Variants of a minibinder against elongation factor 1-beta

The target is elongation factor 1-beta from Methanocella arvoryzae: MADVVASIRVMPDSADRDLNELMDALKAAVPAGTKFQKFELKPIAFGLKAIMATVTVDDSEGGTEPVEEAWSKVPGVESVNVEATGRAF

The starting binder has 82 residues: SPIIFDEHDPADLLRVMNEVITILERAIPRLEALAAGGDREAAETGESWKEVVKFLKRERSKGKVERARSLIRNIVNVINAQ

Predicted complex (target, then binder):
């Protein structure tokens, strides 16, 4: 039962979506048991960008599932995918 | 010849969406062949273009072509610049 650090990719529902506003909404929706660390914007191509999030979760409390569910409900989110996990020391 | 369309006409936008998907899908195997030969930039570009195709197809399947308008415009601008 150790803390897990996760990299989560959030895709906006439009190439026109204001990503600063979307990131603010994502931060506000972080559920209890998830510790937000940072966002980075990752260019994909042709102006499409992903929001790359780093969070810490408690594996014994459902891991990343609560934040995946909460972020999927935020208006402007197309998809939420966990891309990597690792144990924190 | 350049691709010309009215991005505010939904039928025209859908037509060009289908055209740019076809163009990207034809280019991706070429990028993958370069990647297999060790070209790391081609590998990254190929993966990025796969993500763009996936996004476009998803918006098309939802009937939400207008959400992809600026992306389609950007792709067309790149194609037309060649």

The target's site combines a hydrophobic stretch from Ile44 to Leu48 with polar loop residues from Asp13 to Arg17 and strand residues including Arg9, Met11 and Glu78. The binder meets it mainly through helices 2 and 3. Every structure and outcome here reflects a computed view of the interface, and none comes from a laboratory measurement. Edits are always to the binder, and each variant is built on and compared with the running best, initially the starting design.

1. The edit p.Glu59Leu replaces a helix 2 carboxylate lying near the target's Glu78. Predicted affinity increases, and the edit is carried forward. Leu59 only grazes target Asp13, while binder Phe55 trades its contact with Asp13 for one with target Met11. Since the leucine adds little packing, the likely benefit is relief of repulsion between two acids.

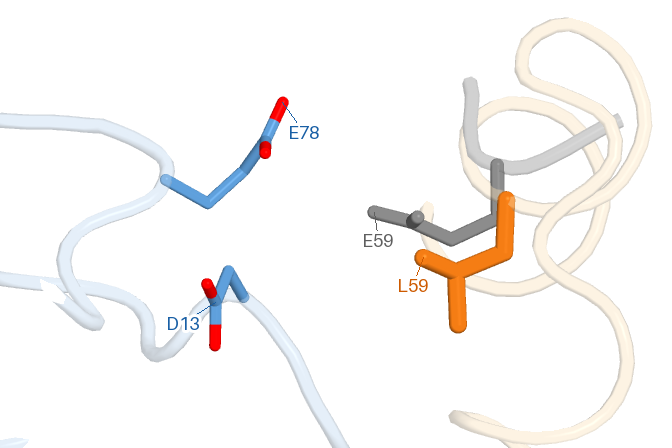
The p.Glu59Leu edit, with the old side chain gray, the new one orange, and target Asp13 and Glu78 blue. Dashes in these pictures mark polar contacts in a single prediction; the discussion ignores those that don't recur across predictions.

2. In p.Asn74Tyr + p.Ile75Tyr + p.Val78Phe, three helix 3 residues become aromatic. All originally rest against target Phe46, and Asn74 also hydrogen-bonds to its backbone. This variant is expected to be a far weaker binder and is set aside. Tyr74 packs against Phe46 and Tyr75 bonds to its backbone, but Phe78 finds no lasting partner, and binder Leu24 and Trp49 lose touch with Phe46. Together the rings probably crowd its pocket.

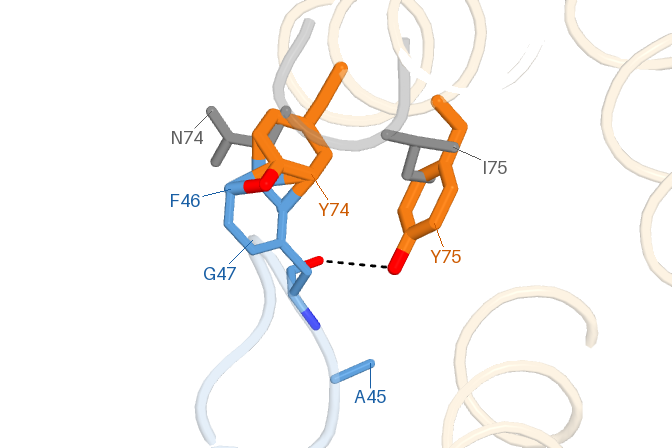
The p.Asn74Tyr and p.Ile75Tyr edits beside target Ala45, Phe46 and Gly47.

3. The combination p.Leu24Trp + p.Ser48Leu + p.Asn74Ile spans three helices. Binder Leu24 and Asn74 contact target Phe46, Ser48 contacts target Ile44, and both polar residues hydrogen-bond to their partners' backbones. Predicted affinity decreases sharply, so the running best stands. The binder cannot be placed reliably on the target, which leaves no contacts to explain the loss or to implicate any one edit.

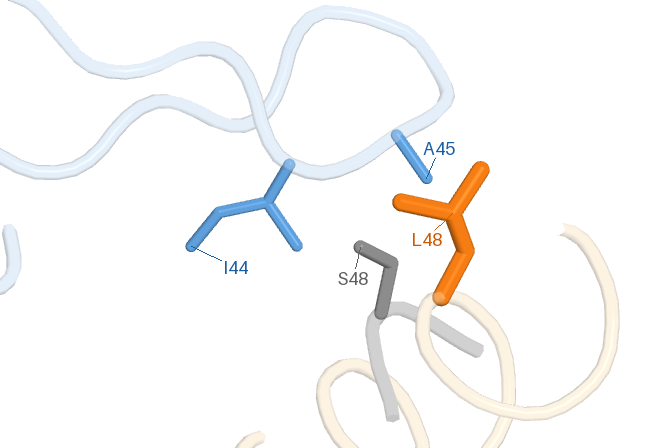
The p.Ser48Leu edit with target Ile44 and Ala45.

4. With p.Trp49Tyr, a smaller aromatic replaces a helix 2 indole that leans on target Phe46. Predicted affinity is essentially unchanged, and tryptophan stays. Tyr49 still reaches Phe46, while binder Arg58 exchanges its salt bridge to target Glu78 for a hydrogen bond to neighbouring Ser79. Either ring seems adequate for this wall of the pocket.

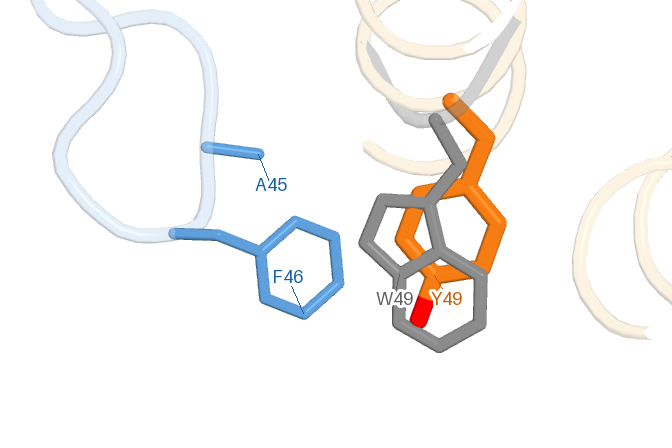
The p.Trp49Tyr edit next to target Ala45 and Phe46.

5. The edit p.Ala68Leu enlarges a helix 3 residue that just brushes target Ala15. The variant is expected to bind about as well as the running best and is not adopted. Leu68 makes no persistent target contact, so its extra hydrophobic surface apparently goes unused. Elsewhere, binder Lys64 gains a salt bridge to target Glu78, and binder Leu71 parts from target Leu48.

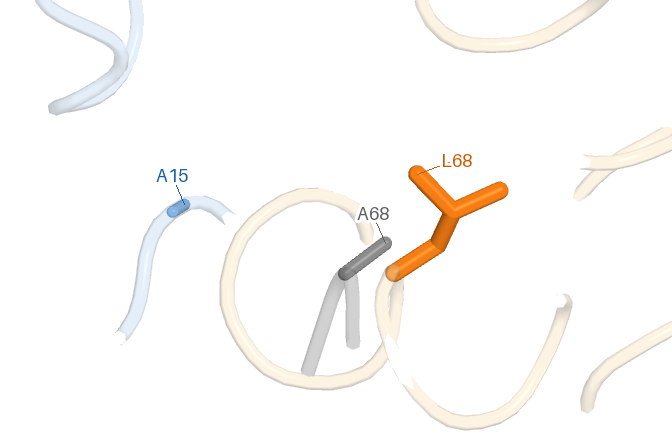
The p.Ala68Leu edit and target Ala15.

6. In p.Val78Tyr, a phenol replaces a small branched side chain that touches target Phe46 from helix 3. Predicted affinity holds level, leaving the running best as it is. Tyr78 keeps the Phe46 contact, suggesting that this position has room for a ring but gains little from it. Binder Ser70 shifts its hydrogen bond to the backbone of target Asp16, and binder Arg58 loses its packing and salt bridge with target Glu78.

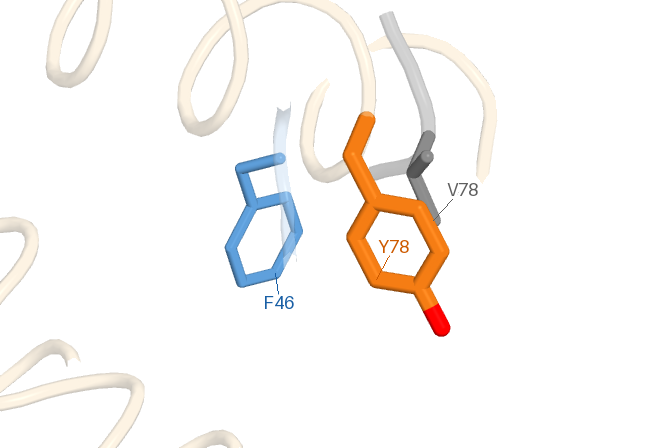
The p.Val78Tyr edit alongside target Phe46.

7. On its own, p.Asn74Ile removes the amide that both lies against target Phe46 and hydrogen-bonds to its backbone. The result is expected to be a weaker binder, and asparagine is retained. Ile74 preserves the packing without the bond, and binder Leu71 loses contact with Phe46. A plausible reading is that the beta-branched side chain gives up a polar interaction without fitting well enough to compensate.

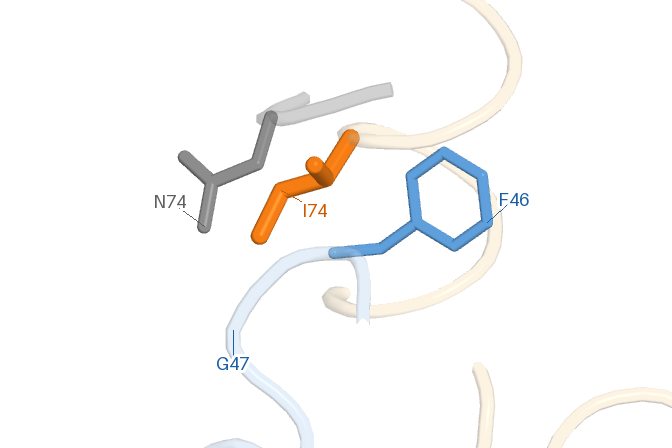
The p.Asn74Ile edit with target Phe46 and Gly47.

8. The variant p.Ser48Ala + p.Phe55Tyr + p.Val78Tyr alters separate parts of the interface. Beforehand, Ser48 touches target Ile44 and bonds to its backbone, Phe55 lies against target Met11, Ser14, Ala15 and Leu48, and Val78 meets target Phe46. Predicted affinity increases, and all three edits enter the running best. Ala48 and Tyr78 maintain their predecessors' packing. Tyr55 stays against Met11 and Leu48 while hydrogen-bonding to the target backbone at Pro12, Asp13 and Ser14, and binder Lys64 pairs with target Glu78. The Tyr55 hydroxyl is chemically suited to that exposed backbone, but its share of the gain is not isolated. Only p.Val78Tyr has been assessed alone, with no clear effect.

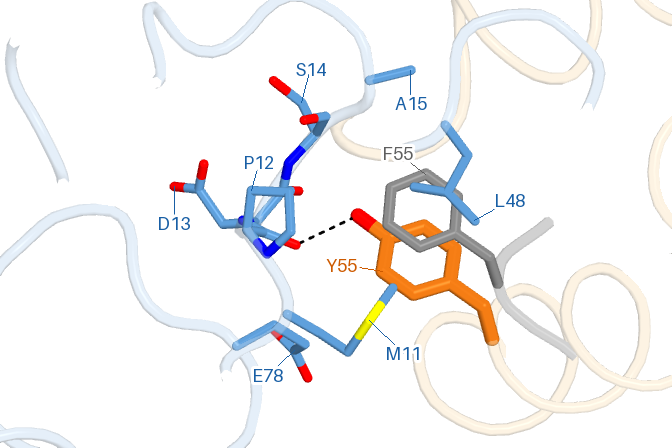
The p.Phe55Tyr edit among target Met11, Pro12, Asp13, Ser14, Ala15, Leu48 and Glu78.

9. The edit p.Ser70Gly removes a helix 3 side chain that rests on target Asp16. Predicted affinity decreases slightly, so serine remains. Gly70 scarcely reaches Asp16, and binder Tyr55 loses its bond to the target's Asp13 backbone, although the backbone of binder Arg67 gains one to target Ser14. Reduced contact and glycine's low helix propensity may both contribute.

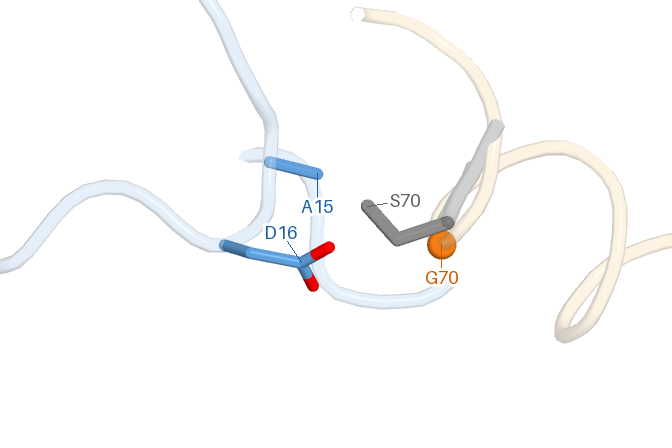
The p.Ser70Gly edit near target Ala15 and Asp16.

10. With p.Glu51Leu, a hydrocarbon side chain replaces the helix 2 acid that forms a salt bridge with target Arg9. This variant is expected to be a slightly stronger binder and becomes the running best. Leu51 settles against target Ile44, binder Ser70 hydrogen-bonds to target Asp16, and binder Lys54 now sits near the like-charged Arg9. Covering Ile44 may be worth a little more than an ion pair that must compete with water.

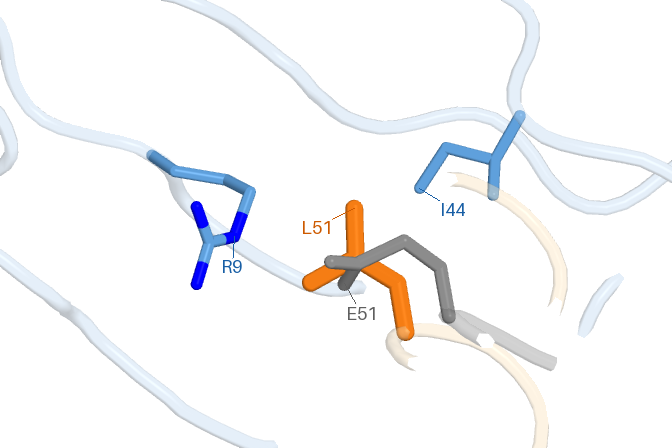
The p.Glu51Leu edit with target Arg9 and Ile44.

11. In p.Ala48Trp, a bulky indole takes the place of the methyl group touching target Ile44. There is no appreciable change in predicted affinity, and alanine is kept. Trp48 contacts the same residue and finds no additional partner, so much of the ring presumably contributes nothing to the interface.

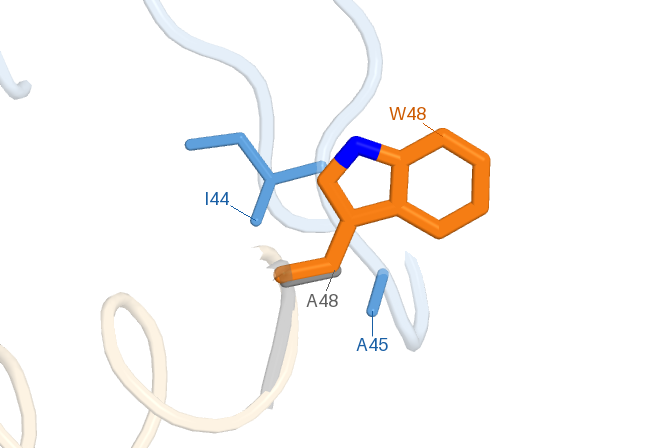
The p.Ala48Trp edit beside target Ile44 and Ala45.

12. The edit p.Val52Met lengthens a helix 2 side chain that abuts target Phe46. Predicted affinity stays about the same, and the edit is not carried forward. Met52 spreads across target Ala45, Phe46 and Leu48, while binder Arg67 and Leu71 pick up target Ser14 and Ala15, respectively. The added contacts do not explain the flat outcome, though the cost of ordering a flexible methionine might offset them.

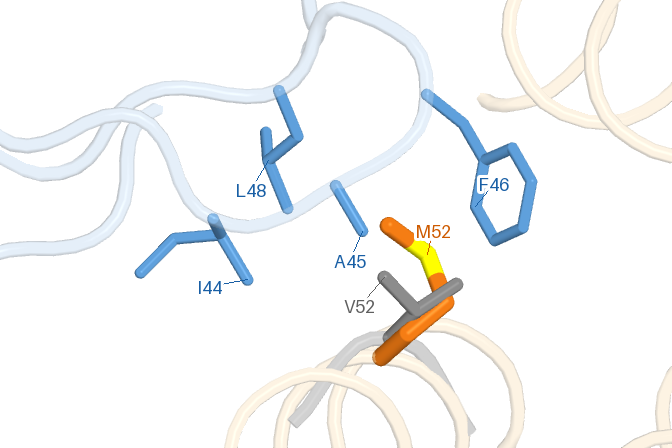
The p.Val52Met edit with target Ile44, Ala45, Phe46 and Leu48.

13. The charge reversal p.Lys54Asp acts on the helix 2 lysine lying near target Arg9. Binding is expected to be about equally strong, so lysine stays. The like-charge pairing disappears, but Asp54 forms no stable target contact, and binder Arg58 loses its hydrogen bond and salt bridge to target Glu78. Aspartate may be too short to engage Arg9, and the original repulsion may be mild.

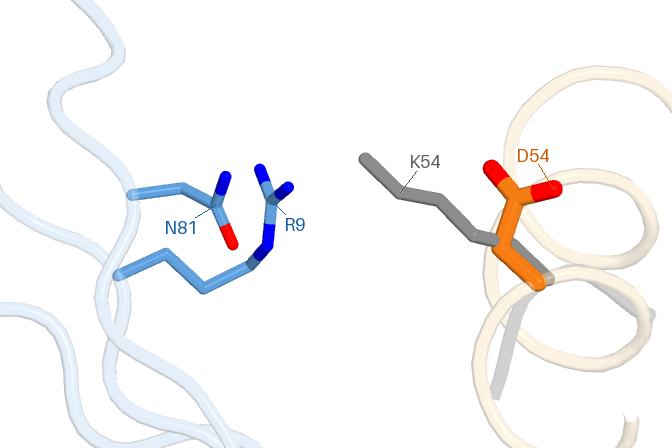
The p.Lys54Asp edit and target Arg9 and Asn81.

14. With p.Asn74Phe, an aromatic ring replaces the amide that contacts target Phe46 and bonds to its backbone. Predicted affinity is little altered, and the running best keeps asparagine. Phe74 lacks the hydrogen bond but covers both Phe46 and target Gly47. This broader packing may supply the compensation that isoleucine does not, although the two edits are made in different backgrounds.

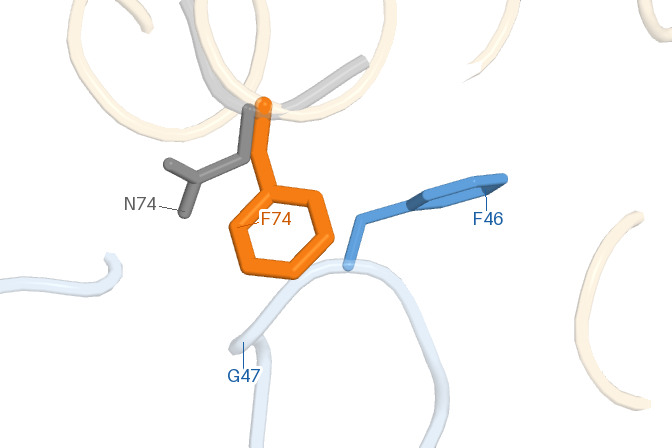
The p.Asn74Phe edit next to target Phe46 and Gly47.

15. The edit p.Lys64Tyr changes a binder loop residue that forms a salt bridge with target Glu78. A slightly weaker binder is expected, and the edit is dropped. Tyr64 makes only glancing contact with Glu78. Binder Arg58 also loses packing against target Glu78 and Ser79, as does binder Arg67 against target Asp13. A positive charge probably suits this acidic neighbourhood better than a neutral ring.

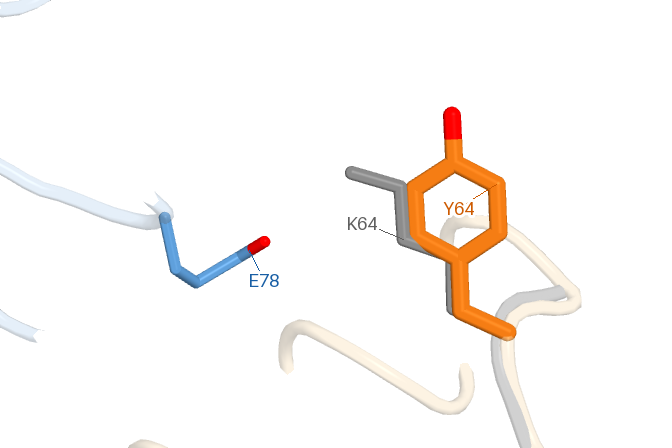
The p.Lys64Tyr edit with target Glu78.

16. The variant p.Tyr55Glu + p.Leu71Phe + p.Asn74Phe changes both main binding helices. Tyr55 contacts target Met11, Leu48 and Glu78 and bonds to the backbone from Pro12 to Ser14. Leu71 touches target Phe46 and Leu48, and Asn74 holds Phe46 through packing and a hydrogen bond. Predicted affinity decreases greatly, and none of the edits is kept. No dependable binding arrangement emerges. An acid near Glu78 and extra bulk around Phe46 are possible causes, but their effects cannot be separated.

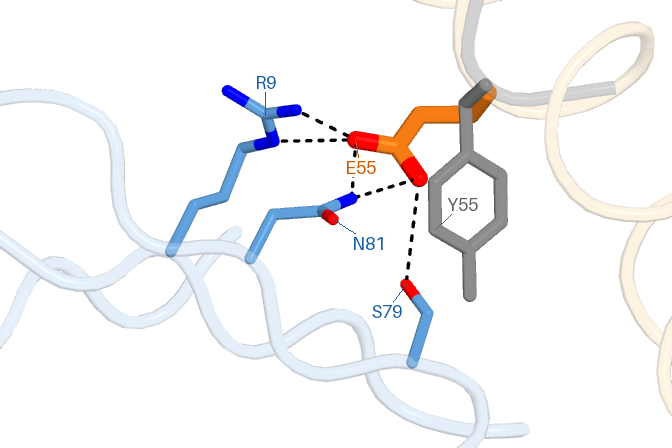
The p.Tyr55Glu edit, with the old binder overlaid on the new pose and target Arg9, Ser79 and Asn81 drawn.

The best design overall is variant 10, which carries p.Ser48Ala + p.Glu51Leu + p.Phe55Tyr + p.Glu59Leu + p.Val78Tyr. It is expected to be a far stronger binder than the start, and its interface is modelled with confidence.

Its sequence is: SPIIFDEHDPADLLRVMNEVITILERAIPRLEALAAGGDREAAETGEAWKLVVKYLKRLRSKGKVERARSLIRNIVNYINAQ

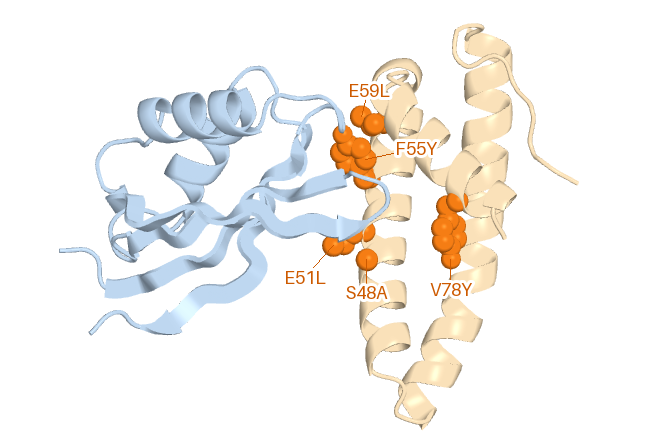
The final complex, with the target pale blue, the binder pale orange, and side chains that differ from the start as orange spheres.

Against this target, the predictions favor a snug, mostly hydrophobic pocket for Phe46, formed by binder Leu24, Trp49, Val52, Leu71, Ile75 and Tyr78. Binder position 74 is best served by an asparagine that bonds to the target backbone or a phenylalanine that lies across it. Target Ile44 is covered by leucine at binder position 51 and by position 48, where alanine suffices. At position 55, the favored design has a tyrosine that joins hydrophobic packing to hydrogen bonds with the target's Pro12 to Ser14 backbone.

Around this core, the predictions favor complementing the target's acids: binder Arg58, Lys62, Lys64 and a neutral Leu59 beside Glu78, binder Arg67 opposite Asp13, and binder Ser70 at Asp16. They weigh against an acid near Glu78, isoleucine at position 74, glycine at 70, tyrosine at 64, and several bulky replacements around Phe46 at once. Larger side chains at 48, 52 or 68 are tolerated individually but bring no predicted gain.